Q: The target is an L,D-TPase catalytic domain-containing protein from unclassified Oleiphilus.

Target sequence: MIQRILIFLSKQELHSFDLHGNRTVYPVSTAKNGSGQLEGSFCTPLGYHIVKHKIGHQLSRDTVFKARTPQIKSFTEARYLAEPNEDWILSRILWLSGCEPGFNRLGEVDSKNRYIYIHGTPDQEPIDQPLSHGCIRMRCDDVITLFDQTPIYTQVQIQN

Starting minibinder: MSFYDEVKEILKKLTLEELEELHRILIEELDEQFDEAEKVAKENGISDDDEDFKEFKKEARKLFGITKEISRRLVSIHMDELEKKEKEEEKK

The predicted pose of the binder on its target:
Amino acid sequence: MIQRILIFLSKQELHSFDLHGNRTVYPVSTAKNGSGQLEGSFCTPLGYHIVKHKIGHQLSRDTVFKARTPQIKSFTEARYLAEPNEDWILSRILWLSGCEPGFNRLGEVDSKNRYIYIHGTPDQEPIDQPLSHGCIRMRCDDVITLFDQTPIYTQVQIQN
Amino acid sequence: MSFYDEVKEILKKLTLEELEELHRILIEELDEQFDEAEKVAKENGISDDDEDFKEFKKEARKLFGITKEISRRLVSIHMDELEKKEKEEEKK
């Protein structure tokens, strides 16, 4: 069971720590525009967050989400090639909420209301590079592993 | 002795399980307070400049500061246990 998560934008890495202090490191892809708090900036927000909601329990690796809702039609390579501009959200969603009013919670700097997720992305997409529109993108297998180990309210710190 | 110094002294006396439970309780309470403040502000058209809203934010940061001290204490305990395990494995 994961006690805390650290996300390093400079490294494009997510570090998870279990209840015994054991660390696991996952490659991620965060915002192309870098760090930023404002709604509409397309930046990944900094600071202390929690996992507010988890979506996708026991669903297939290839589940596609739109507006946090699992879709009937699964992800396939054919769909990936047919929809080159789609911002795919796959497998699992860990929906974040800020803990710091005026910085990442409430008003125009609210990570939850900006829909900042940790989520799966197609294997065809690069990882280890900042290519998202604000969310923290992971390999589908990695996010499933993290999701299954991470209770709601787990601390998530995002930093450079 | 500051408020946080008193908090730190109390936290040193708690077990790992007590620290984890207290951390969870405080985080859940803080998050519920944020949800309520957001709802009230939206329903009443309260702006970020409202003095009561500013005071809420200040108190929330203080409560969150306590949760950070608990988190630091948990990290310290886990790192000590990990170092102890590594030393025992090296002797084998």

A: All structures and binding outcomes here are predictions from modelled interfaces, not measurements.

Q: In the first round, is the binder's A41L/K57V/H78S variant predicted to bind more poorly than the starting design?

A: No, better, so it carries forward. H78 hydrogen-bonded to target Q3 and the L19 backbone; the smaller S78 bonds to target R4 and lies against F17. Binder E20 also gains a salt bridge with target R4. V57 keeps the lysine's contact with target P101, and L41 just reaches target L106. No single replacement can take the credit.

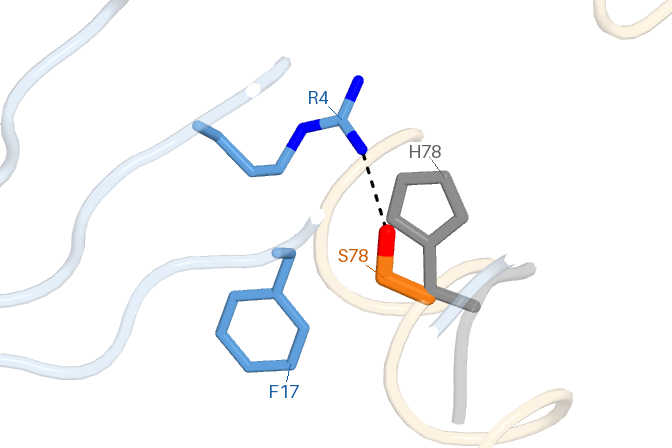
H78S near target R4 and F17, with the old binder laid onto the new pose, the old side chain gray, the new one orange and target residues blue. Dashes in these pictures mark polar contacts in a single prediction; the text follows the consensus of the predictions, so the two can differ.

Q: Is E20D/R72Q/V75S expected to enhance or reduce affinity?

A: Neither, so the best design so far stays. The shorter D20 exchanges polar bonds with target Q3 and R4 for contact with L19. S75 leaves target L6, and position 72 still only grazes target Y48. New contacts elsewhere may offset the losses.

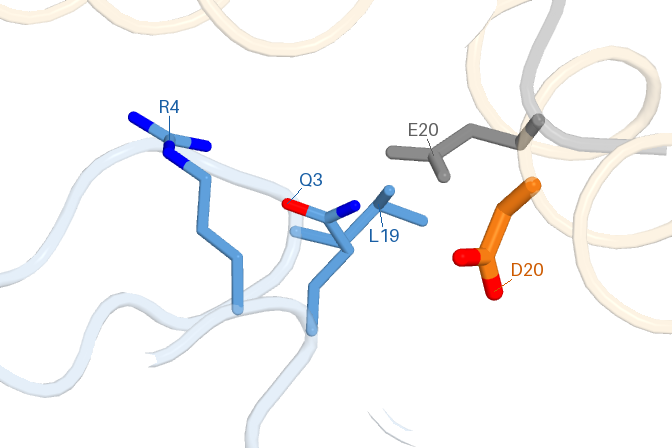
E20D with target Q3, R4 and L19.

Q: Would F64W/K68F/K85Q lose grip on the target?

A: Yes, its predicted grip loosens greatly. W64 keeps target C99 but trades Y48 and E100 for P101, while F68 meets Y48 as the lysine did. Q85 loses the hydrogen bonds to the target's H20 backbone and N22, a plausible part of the cost.

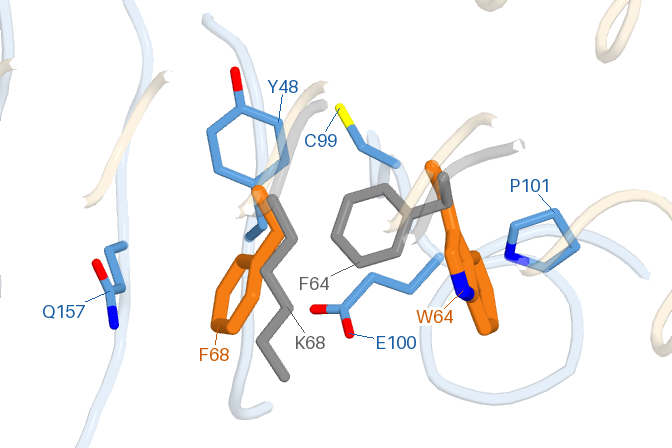
F64W/K68F with target Y48, C99, E100 and P101.

Q: F53N/E81K/K85L: keep or toss?

A: Toss; predicted binding is far worse. N53 gives up the ring's contact with target L106, and the leucine side chain at 85 cannot hydrogen-bond to target H20 or N22. K81 settles against target G21, apparently too little compensation.

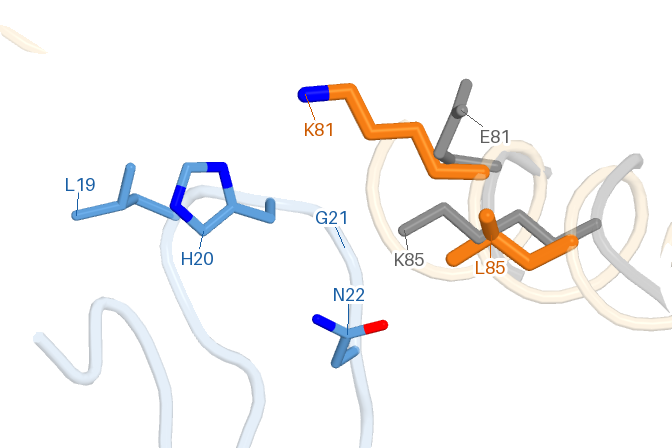
E81K/K85L with target H20, G21 and N22.

Q: Is H23Y/F34V modelled as a poorer binder than the best design so far?

A: No, a better one, and both replacements stay. Y23 rests on target Q155, as the histidine did. F34 lay across target C99, P101 and R105, whereas V34 meets L106. Binder I27 now reaches target C99, and binder D31 gains a salt bridge and backbone hydrogen bond with target R105, while binder E38 loses its salt bridges. Removing the ring may let the helix sit closer.

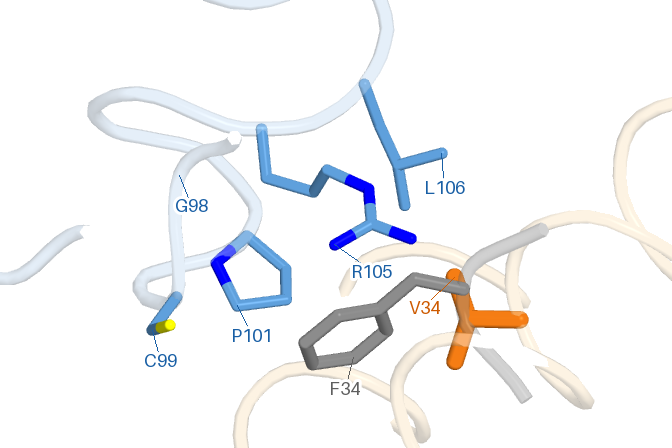
F34V with target C99, P101, R105 and L106.

Q: Is M79F expected to be affinity-enhancing or affinity-reducing?

A: Enhancing, so it joins the best design so far. The methionine touched target F17; the phenylalanine covers both F17 and L6. A broad, rigid ring probably buries this hydrophobic strand surface better, even though binder E86 loses a salt bridge with target R23.

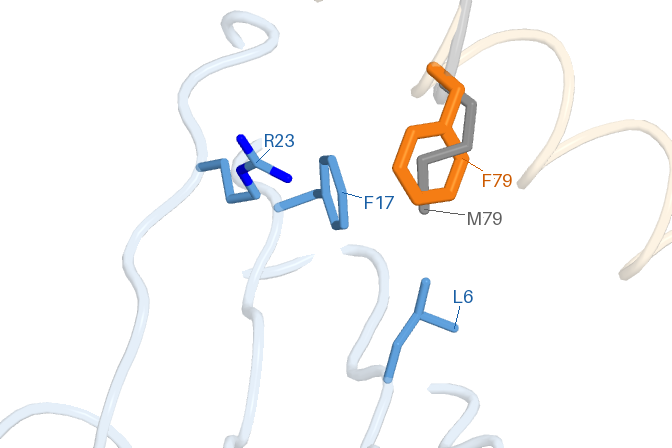
M79F with target L6, F17 and R23.

Q: If E32W were made, would its grip loosen?

A: Yes, that is the prediction. E32 only brushed target Y153, and the tryptophan finds no lasting partner. Binder D31 also loses its bonds to target R105, although the local contacts do not explain why.

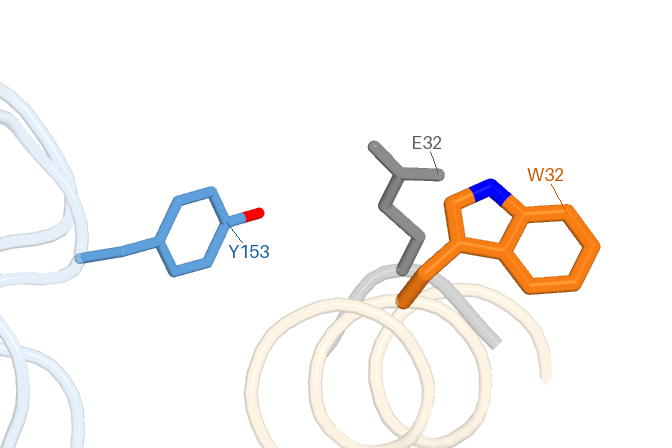
E32W near target Y153.

Q: Keep or toss V34F/L74I?

A: Either; predicted binding is about the same, so the best design so far stands. F34 returns to target C99, P101 and R105, and binder D31 loses its bonds to R105. I74 keeps target R4 and adds Q3, which may help balance that.

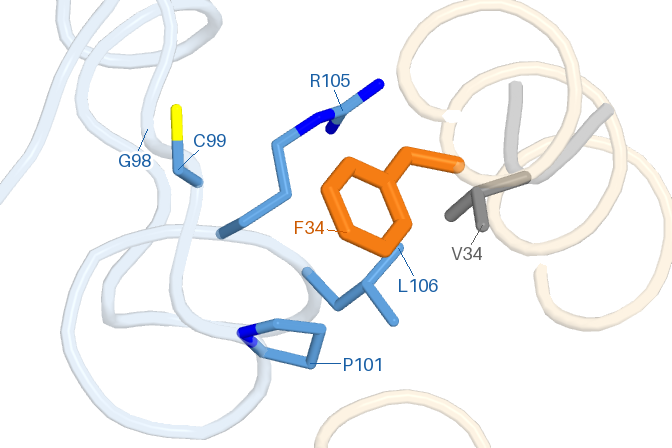
V34F with target C99, P101, R105 and L106.

Q: Is V34F/F53Y predicted to be a poorer binder than the best design so far?

A: Yes, poorer. Either ring at 53 only skims target L106 and G107. F34 again trades target L106 for C99, P101 and R105, and binder D31 loses its hold on R105 as binder E38 regains its salt bridges. That exchange may be unfavorable, though the added hydroxyl could also matter.

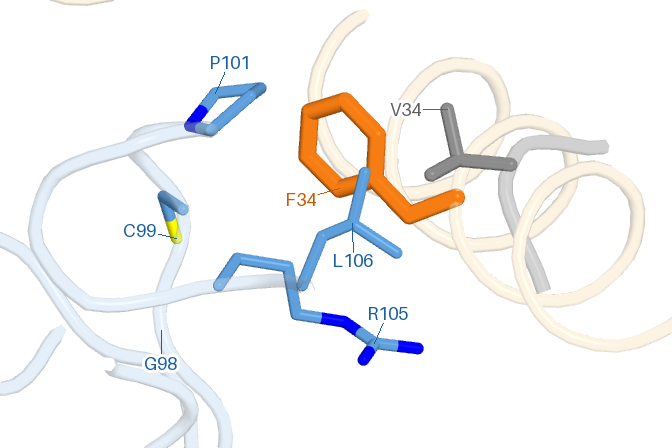
V34F with target C99, P101, R105 and L106.

Q: Which way is R61Q/V75M expected to move affinity?

A: Downward. Q61 preserves the arginine's hydrogen bond to the target's P101 backbone, while M75 moves from target L6 to R4. Compact valine may suit the hydrophobic spot better, but losing the charge at 61 could contribute too.

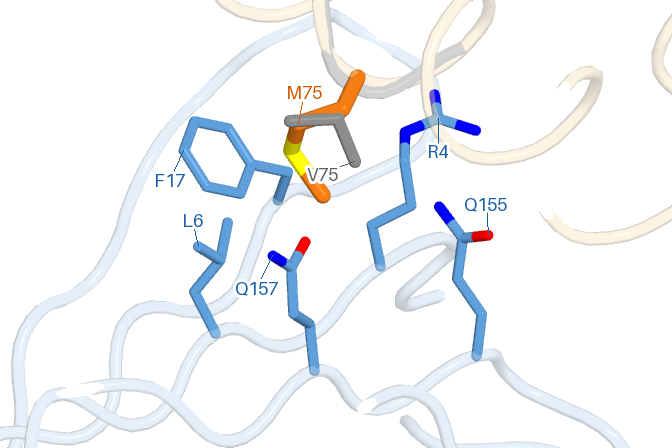
V75M with target R4, L6 and F17.

Q: Would A60W/L74E lose grip?

A: Yes, its modelled grip is far looser, and the binder shifts position. W60 adds target C99 to the alanine's contact with P101, and E74 leaves target R4 to hydrogen-bond with Q3. Binder E20 loses its bonds to target Q3 and R4. The bulky ring or the new charge could be displacing the helices.

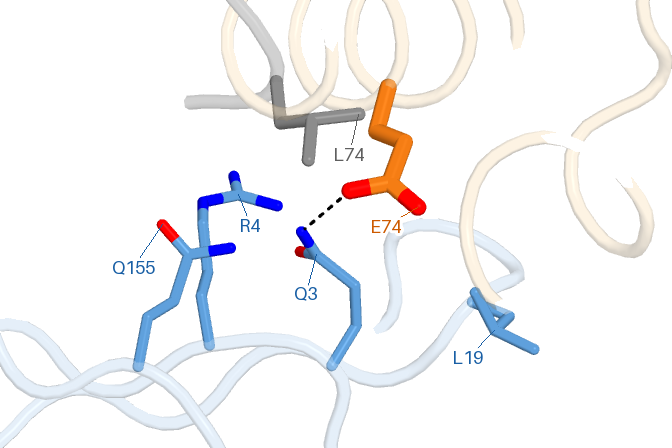
L74E with target Q3 and R4.

Q: V34F/V75M/S78Y: keep or toss?

A: Toss; binding is predicted to worsen. M75 spreads from target L6 onto R4 and F17. Y78 touches target R4 and F17 but lacks the serine's hydrogen bond to R4. With F34 back against target C99, P101 and R105, binder D31 again loses its backbone bond to R105.

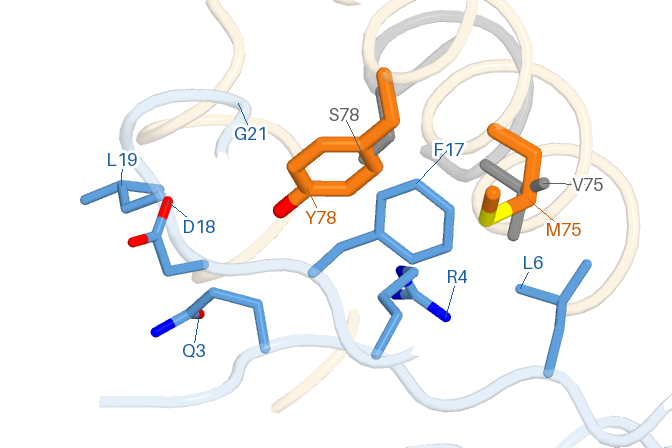
V75M/S78Y with target R4, L6 and F17.

Q: Is S78Y alone a poorer binder than the best design so far?

A: Yes, it is predicted to be poorer. The ring again rests against target R4 and F17 without the hydrogen bond, and binder E20 loses its bond to target Q3. This suggests that a small polar side chain fits here better than a large ring.

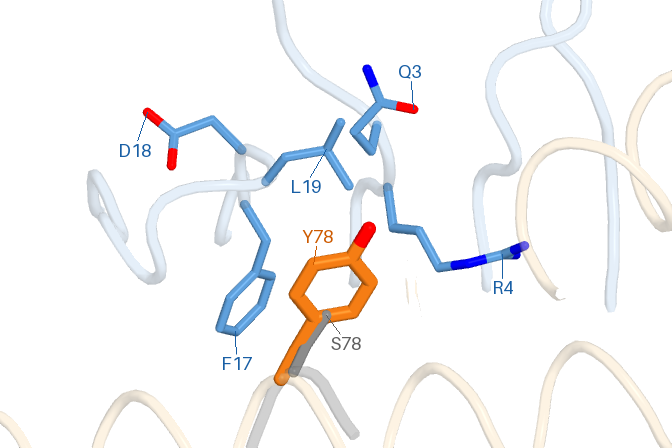
S78Y with target Q3, R4 and F17.

Q: Is K68Y/R72F expected to enhance or reduce affinity?

A: To reduce it. Y68 retains target Y48, but being uncharged it forfeits the lysine's salt bridge with target E100. F72 loses even the arginine's faint contact with Y48. Binder E20 also lets go of target Q3 and R4, so lost charge pairing is a plausible cause.

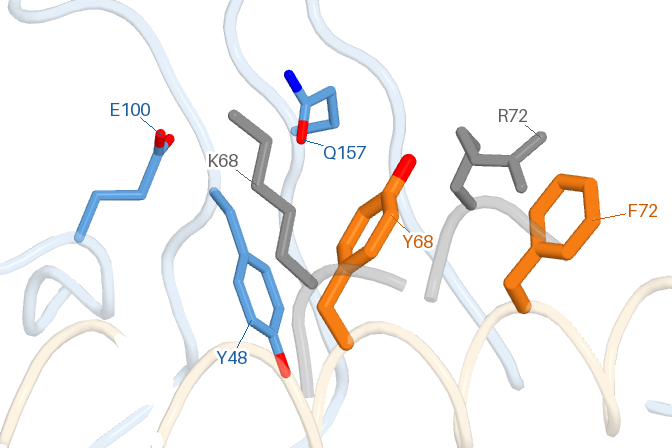
K68Y/R72F with target Y48 and E100.

Q: Would F79E/K85L lose its hold on the target?

A: Yes, by a large predicted margin. E79 abandons target L6 and F17, a hydrophobic surface ill suited to a carboxylate. L85 loses the lysine's contacts with target H20, G21 and N22. Either loss could account for much of the drop.

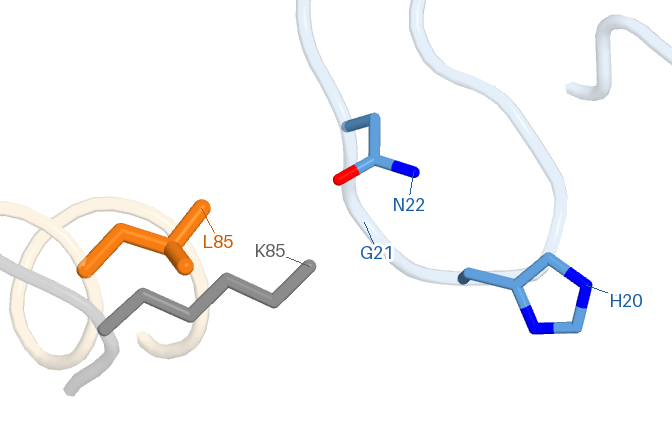
K85L with target H20, G21 and N22.

Q: Which design is best overall?

A: The one carrying H23Y/F34V/A41L/K57V/H78S/M79F. It is predicted to bind far better than the start, with a confidently modelled interface.

Final sequence: MSFYDEVKEILKKLTLEELEELYRILIEELDEQVDEAEKVLKENGISDDDEDFKEFVKEARKLFGITKEISRRLVSISFDELEKKEKEEEKK

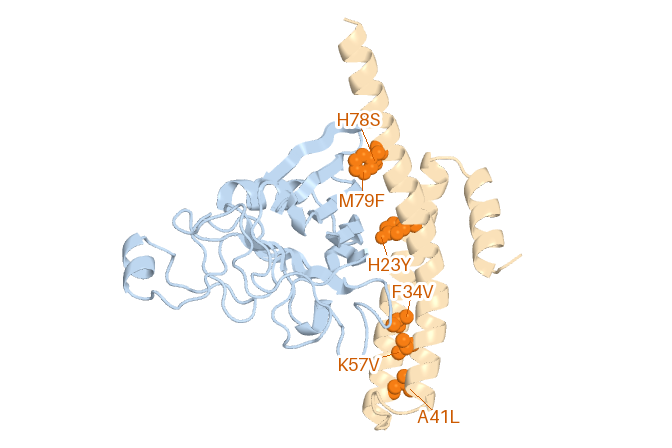
The final complex, with the target pale blue, the binder pale orange and side chains that differ from the start as orange spheres.

Q: What does this target want from a binder?

A: Along the target's strands, the predictions favor an aromatic binder F79 over L6 and F17, and a small polar S78 bonding to R4. Each is supported by a single replacement. Binder L74 and V75 add compact hydrophobic contacts nearby, and binder Y23 rests on target Q155.

Around the target loop from C99 to L106, they favor nonpolar binder residues I27, V34, V57, A60 and F64, with binder D31 and D35 pairing their negative charges with target K52 and R105. Binder K68 complements target E100, and binder K85 hydrogen-bonds to target H20 and N22. Every variant replacing K85 fares far worse, though always alongside other changes. Binder E20 pairs with target R4 but appears more negotiable.

The predictions argue against tyrosine at binder position 78 and tryptophan at 32. Less certainly, since these come in combinations, they discourage phenylalanine at 34, tryptophan at 60 or 64, acids at 74 or 79, and giving up the lysines at 68 and 85.